# Reading substitutions in a minibinder against a DUF1353 protein

The starting design is a 77-residue minibinder that lays its first strand alongside a strand of its target, a DUF1353 domain-containing protein from unclassified Syntrophaceae. Every structure and every verdict on binding here comes from computation, not measurement.

Target: MPFDSYLDARQVTAKEWMLLKPLVYDAGRFGKFTVPEGFTCDFCSVPRVPFAYLVCGGIGQGAGTVHDYAYRTGKNDDGKVLTRDEADRVFYMALRDLGIEPWKAGLMHKAVRMFAGKIWDAYRRKDK

Starting design: QNLYIRLNLADPAFAQEFMRRHYEWARALADGAREITVTVDGIRIRIREIEKTDRSIFIRAVDDDGRVLAEANVPLQ

A model of the two together, with the target as the first chain:
């Protein structure tokens, strides 16, 4: 299974969830992503995809957590540097591996392609 | 305490359904239902109260083999 664990999380605010255990996603050719315990996903300052939340009902939060982590680090567990296109593809893959229908996963992928570029660029500026 | 969720991502269809309905199920169990049974993708799942306080209810969903598919600690109003 590409996800081999529980999503084990506590809601810390209306829009933030904190992982209580690591979340590991195997993105195939893009490598593995281990999101650490304590990581919080905050959609208020990252791409605002409210329609994605409405469509996915919260399970997309696992894929969103991996995506946000990939954006923050810019790399996989092996240290391979990702492009934004690759990080967004990992998001799509994770949604599909969670059973999100192709049309919903496609909508969410399109949303991050359209709206998340500034957030990606901001994280890349902090890398320097 | 804030909402706590544990989802078995190896069964994403039920994980989706649990996220959609766990408040509904928690309320029904808090109001006296003994057990809630649902079927998702041909898998029979039973949702039960594990612990209840004046302020929250802890619910657990298991399949017929006893595998835990989801848990939540849900605040009561």
């Amino acid at each position: 299974m590409p996800f081999d664990s529980y999503l084990d999380a506590r809601q810390v605010t209306a829009k933030e969830w904190m992982l209580l255990k690591p979340l590991v996603y195997d993105a195939g050719r893009f490598g593995k992503f281990t999101v650490p315990e304590g990581f919080t996903c905050d959609f208020c300052s990252v791409p605002r995809v409210p329609f994605a939340y409405l469509v996915c009902g919260g399970i997309g939060q696992g894929a969103g957590t991996v995506h946000d982590y990939a954006y923050r680090t810019g790399k996989n567990d092996d240290g391979k540097v990702l492009t934004r296109d690759e990080a967004d593809r990992v998001f799509y893959m994770a949604l599909r591996d969670l059973g999100i229908e192709p049309w919903k996963a496609g909508l969410m992928h399109k949303a991050v392609r359209m709206f998340a570029g500034k957030i990606w660029d901001a994280y890349r500026r902090k890398d320097k | 305490q804030n909402l706590y969720i544990r989802l078995n991502l190896a069964d994403p269809a039920f994980a989706q359904e649990f996220m959609r309905r766990h408040y509904e199920w928690a309320r029904a169990l808090a109001d006296g239902a003994r057990e809630i049974t649902v079927t998702v993708d041909g898998i029979r799942i039973r949702i039960r109260e594990i612990e209840k306080t004046d302020r929250s209810i802890f619910i657990r969903a298991v399949d017929d083999d006893g595998r835990v598919l989801a848990e939540a600690n849900v605040p009561l109003q």

Binder L3, I5 and L7 form backbone hydrogen bonds with target Q11, A9 and L7. In the following loop, binder L9 rests against target F3, L7 and L98, and the first helix then passes over target I59 and L98. Below, residues belong to the binder unless marked as the target's. Each candidate is compared with the baseline, the best design so far.

## 1. A10->S

Loop residue A10 grazes target M1. What does adding a hydroxyl do?

The substitution is predicted to be neutral and is not kept. Serine only brushes target M1 and F3, suggesting a peripheral position.

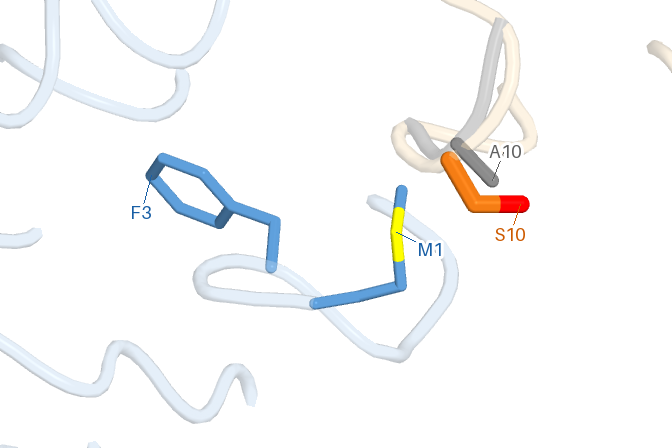
A10->S near target M1 and F3, with the old side chain gray, the new one orange and target residues blue. Each close-up shows one of several predicted models, with close polar atoms joined by dashes; some don't hold up in repeat predictions, and the text doesn't count them.

## 2. N2->I + R6->L

N2 lies against target R10, while R6 rests on target Y6 and forms a salt bridge with target D8. How do hydrophobic replacements fare?

They are predicted to be strongly deleterious, leaving no reliable binding pose. Leucine cannot make the salt bridge, a plausible but unisolated cause.

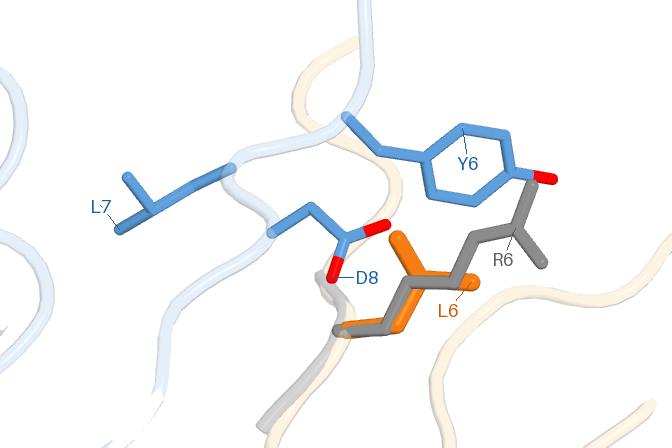
R6->L overlaid on the earlier design's pose, beside target Y6, L7 and D8.

## 3. I5->R + R6->Y + A10->M

I5 contacts target A9 and W17, R6 pairs with target D8, and A10 skims target M1. What follows from changing them together?

The predicted effect is severely deleterious, and the binder's placement becomes uncertain. Charge enters a hydrophobic contact and leaves a salt bridge; either could be responsible.

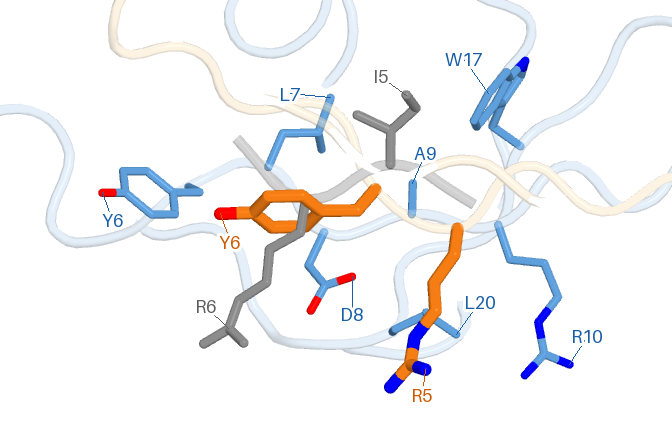
R6->Y + I5->R with target Y6, D8, A9 and W17.

## 4. P12->G

P12, in the first helix, sits against target L98. What happens without its ring?

This is predicted to be beneficial and becomes the baseline. Glycine only lightly touches target I59 and L98, so its small size or flexibility may let the helix settle better.

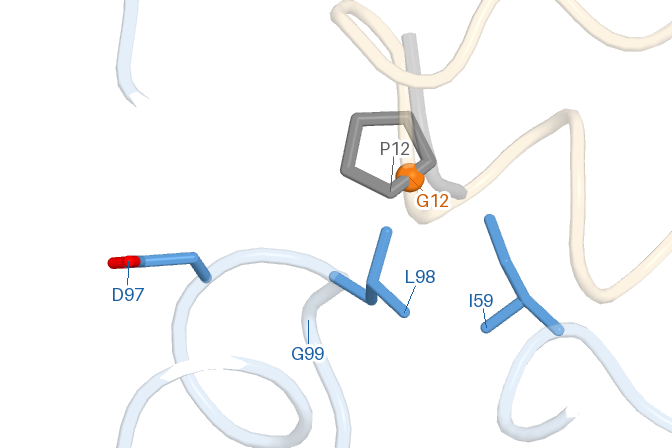
P12->G near target I59 and L98.

## 5. N2->Q + N8->E + Q16->L

N2 now touches target R10 and hydrogen-bonds to the backbone of target Q11. N8 lies on target Y6, and Q16 on target I59. How does this combination compare?

It is predicted to be highly deleterious. With no dependable pose, contacts cannot identify the cause.

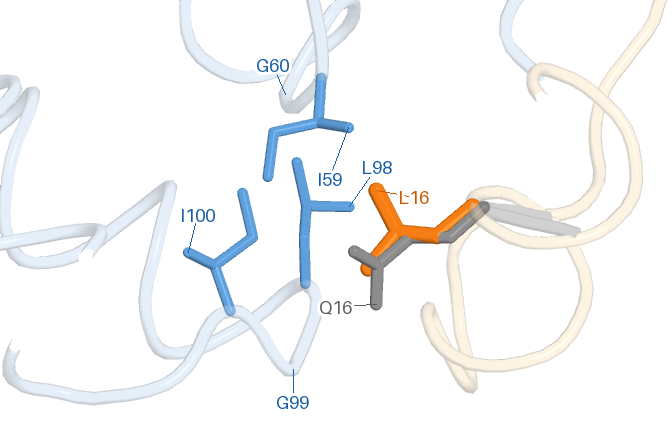
Q16->L near target I59 and I100.

## 6. N2->S + L3->E

N2 meets target R10 and Q11; L3 pairs with target Q11 and leans on target W17. What do a shorter side chain and an acid bring?

The pair is predicted to be beneficial and is carried forward. These contacts largely persist, so they do not explain the gain or show which substitution supplies it.

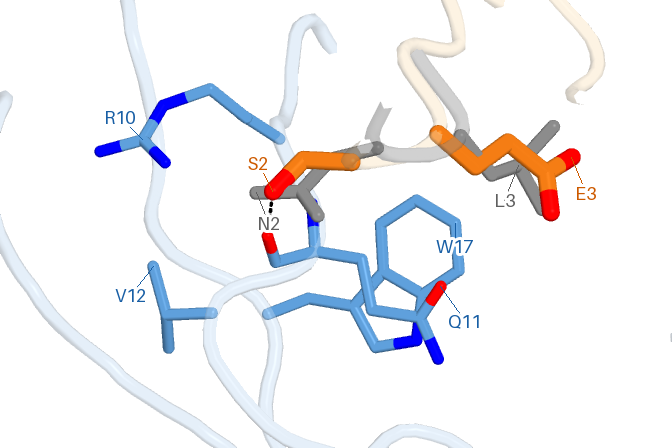
L3->E + N2->S with target R10, Q11 and W17.

## 7. S2->T + I5->Y

S2 contacts target R10 and Q11, and I5 nestles against target A9 and W17. What is the effect of enlarging both?

A large deleterious effect is predicted. T2 loses the hydrogen bond to target Q11, while Y5 keeps its strand pairing but no longer packs against target A9. Either may be too bulky.

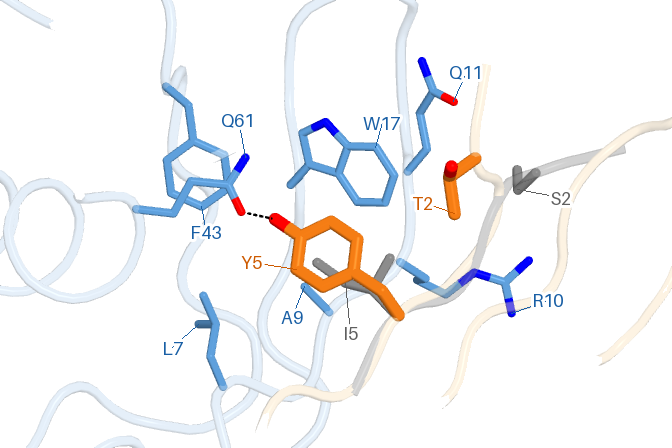
I5->Y + S2->T with target A9, R10, Q11 and W17.

## 8. A13->R + E35->P + N73->D

Helix residue A13 just reaches target L98; E35 and N73 make no lasting target contact. How does this candidate fare?

It is predicted to be beneficial, and all three substitutions join the baseline. R13 makes a backbone-to-backbone hydrogen bond with target L98 and rests on target G99. That may explain the gain, although P35 and D73, still off the interface, could act through the fold.

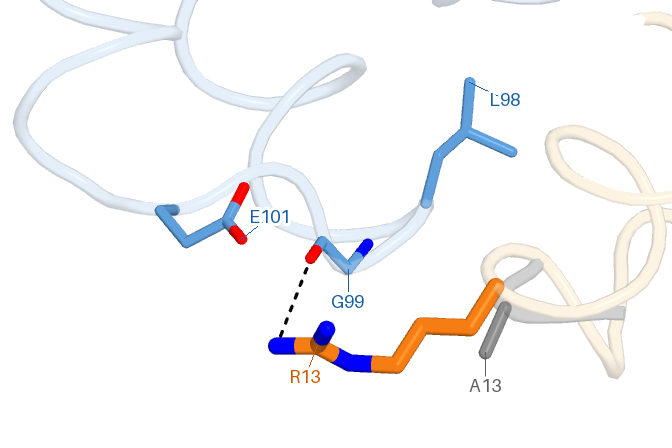
A13->R with target L98, G99 and E101.

## 9. L9->I

L9 sits among target F3, L7 and L98. Are leucine and its isomer interchangeable here?

The swap is predicted to be deleterious. Isoleucine keeps those neighbors, but R13 loses target L98 and G99, and M19 loses target Q61. Branching nearer the backbone may shift the helix.

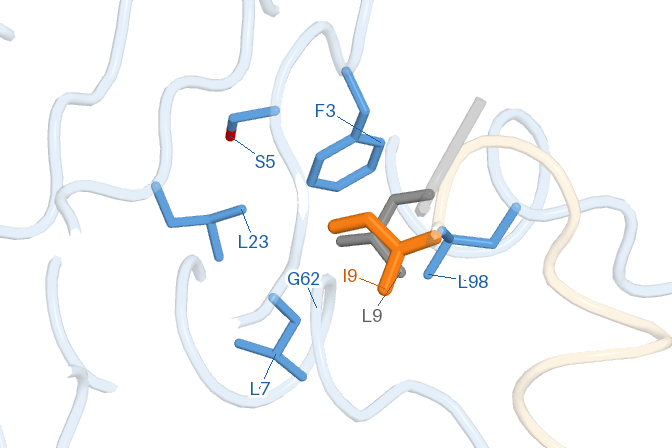
L9->I among target F3, L7 and L98.

## 10. G12->N

G12 makes glancing contact with target L98. What does a polar side chain do there?

Asparagine is predicted to be deleterious. It packs against target L98, but R13's hydrogen bond to that residue disappears. As with proline, a side chain here may hinder the helix's approach.

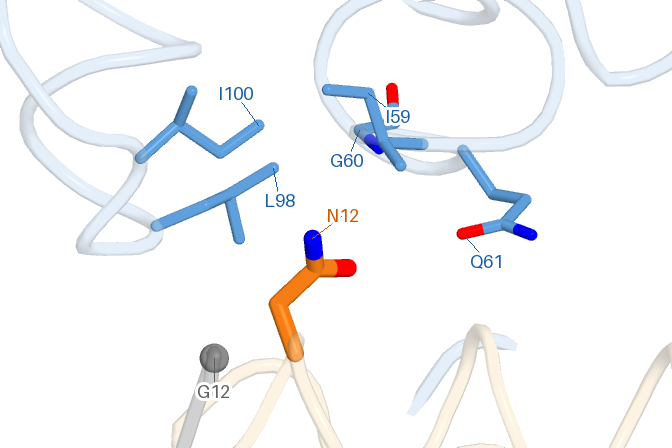
G12->N near target I59 and L98.

## 11. L9->K

L9's neighbors, target F3, L7 and L98, are hydrophobic. How does a long, charged side chain suit them?

Lysine is predicted to be strongly deleterious. It keeps those contacts and adds hydrogen bonds to the backbone of target S5 and Y6, yet R13's bond is lost. Charge in this nonpolar patch probably costs more than the new bonds repay.

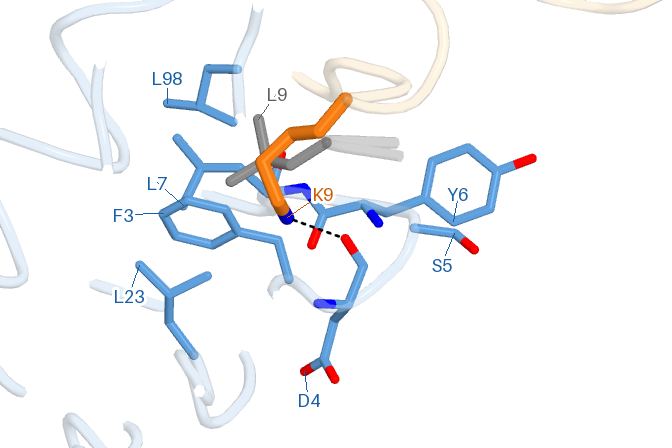
L9->K with target F3, S5, Y6, L7 and L98.

## 12. L9->V

What if a smaller hydrophobe takes L9's place against target F3, L7 and L98?

The prediction is sharply deleterious. Valine does not reach target L7, and R13 again lets go of target L98 and G99. The site appears to need leucine's length and shape.

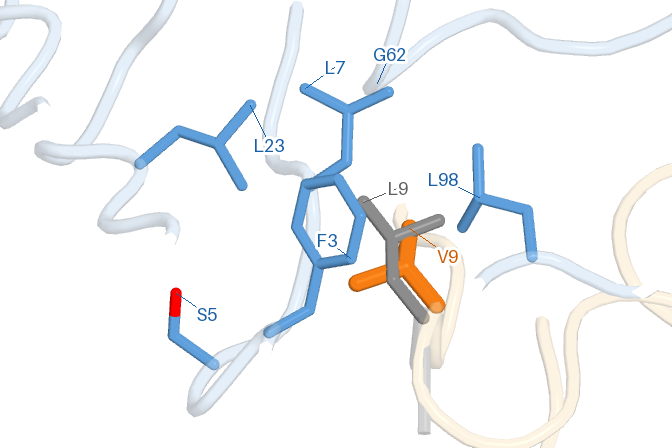
L9->V with target F3, L7 and L98.

## 13. E3->P + G12->D + Q16->E

E3 contacts target Q11 and W17, G12 brushes target L98, and Q16 lies over target I59 and I100. How do a proline and two acids fare?

Together they are predicted to be very deleterious. P3 stays paired with target Q11 but leaves target W17, E16 leaves target I100, and D12 meets target L98 as R13 detaches. Any of these could contribute.

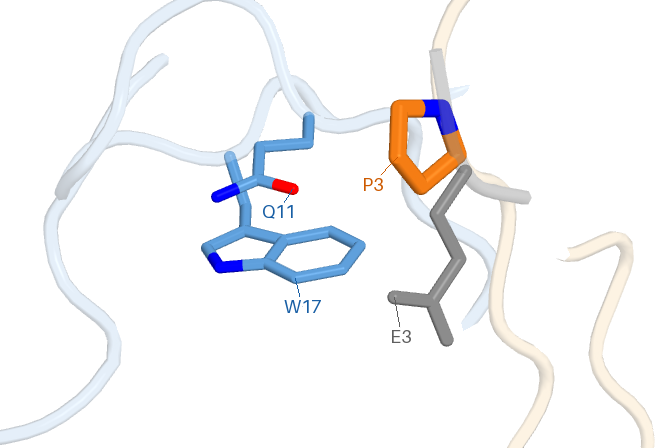
E3->P with target Q11 and W17.

## 14. M19->K

M19, further along the helix, rests on target Q61. What does a charge change?

This substitution is predicted to be deleterious. Lysine still touches target Q61, but I5 loses its packing with target A9 and F43. Uncharged methionine may better support that neighboring hydrophobic contact.

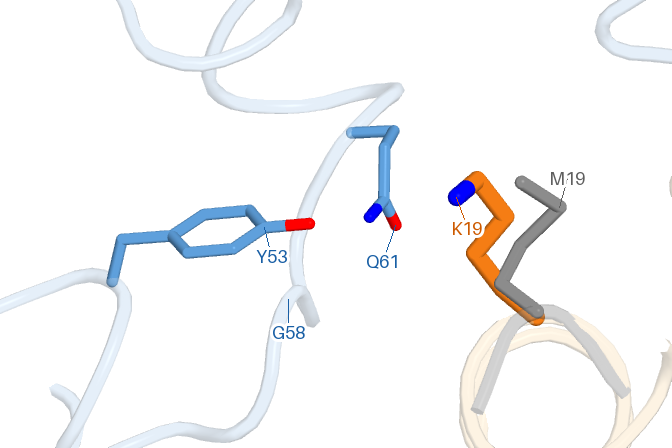
M19->K near target Y53, G58 and Q61.

## 15. S2->Y + E3->P + M19->Q

S2 now hydrogen-bonds with target R10, E3 contacts target Q11 and W17, and M19 touches target Q61. What does replacing all three do?

A heavily deleterious result is predicted. Y2 trades target R10 for target Q11 and T13, P3 loses target W17, and Q19 keeps its contact. The strand's start may be poorly seated, though no substitution is isolated.

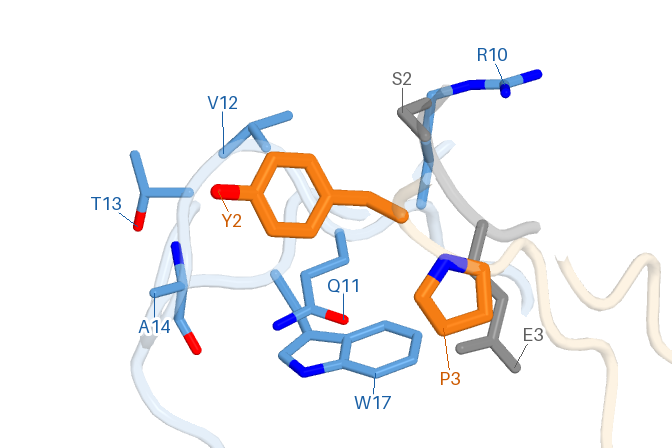
E3->P + S2->Y with target R10, Q11, T13 and W17.

## 16. G12->N + Y23->W

G12 skims target L98, and helix residue Y23 skims target W17. What comes of larger residues at both?

The candidate is predicted to be deleterious. N12 hydrogen-bonds to the backbone of target D97, but R13 loses its hold and W23 makes no stable contact. The result resembles G12->N alone, so tryptophan offers no evident rescue.

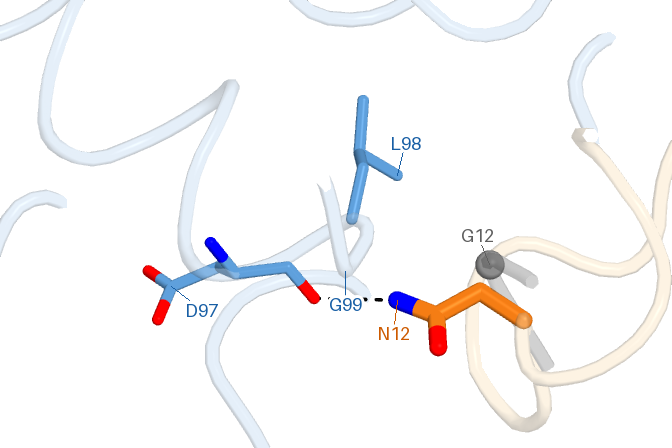
G12->N with target D97, L98 and G99.

## 17. R6->W

R6 lies on target Y6 and pairs its charge with target D8. Can an aromatic ring do the same job?

Tryptophan is predicted to be strongly deleterious. It touches both residues, but the salt bridge is gone, as is V68's hydrogen bond to target Y6. Packing apparently cannot replace the charge, consistent with the leucine and tyrosine candidates.

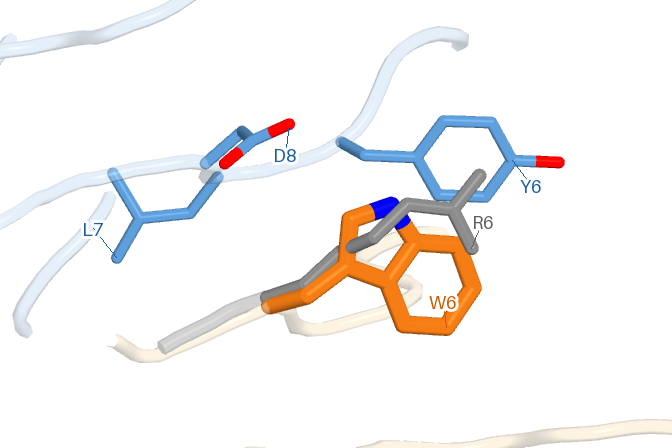
R6->W with target Y6, L7 and D8.

## 18. Y4->W + L9->I + Q16->N

Y4 hydrogen-bonds to target D8 and packs against it and target L20. L9 occupies its hydrophobic patch, and Q16 spans target I59 and I100. How do these conservative substitutions add up?

Their predicted effect is severely deleterious. W4 keeps the hydrogen bond but loses packing on target D8, N16 misses target I100, and R13 detaches although I9 keeps its neighbors. L9->I alone costs less, so the others probably add to the penalty.

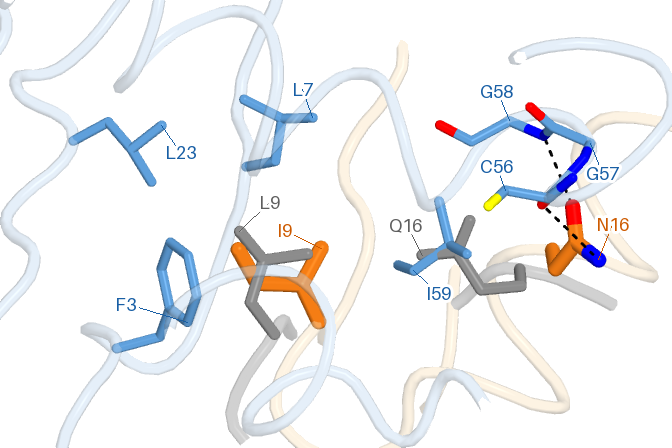
L9->I + Q16->N with target F3, L7, G58 and I59.

## The final design and the target's preferences

Candidate 8 is the best overall, carrying N2->S + L3->E + P12->G + A13->R + E35->P + N73->D. It has a confidently modelled interface and is predicted to bind far better than the start.

Final design: QSEYIRLNLADGRFAQEFMRRHYEWARALADGARPITVTVDGIRIRIREIEKTDRSIFIRAVDDDGRVLAEADVPLQ

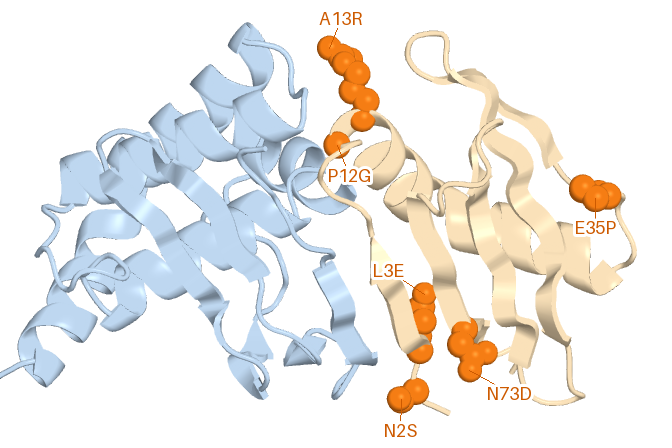
The final complex, with the target pale blue, the binder pale orange and side chains that differ from the start as orange spheres.

The predictions favor a strand paired with target L7, A9 and Q11, with arginine at position 6 to meet target D8. They favor leucine at 9 against target F3, L7 and L98, glycine at 12, and uncharged methionine at 19 beside target Q61.

With less certainty, since these positions change only in combinations, they favor a small polar residue at 2, glutamate at 3, tyrosine at 4, aliphatic isoleucine at 5, arginine at 13 against target L98 and G99, and glutamine at 16 over target I59 and I100.

They disfavor removing the charge at 6, shortening, rebranching or charging the side chain at 9, adding bulk at 12 and, tentatively, proline at 3. New hydrogen bonds bring no predicted benefit when the helix loses its hold on target L98.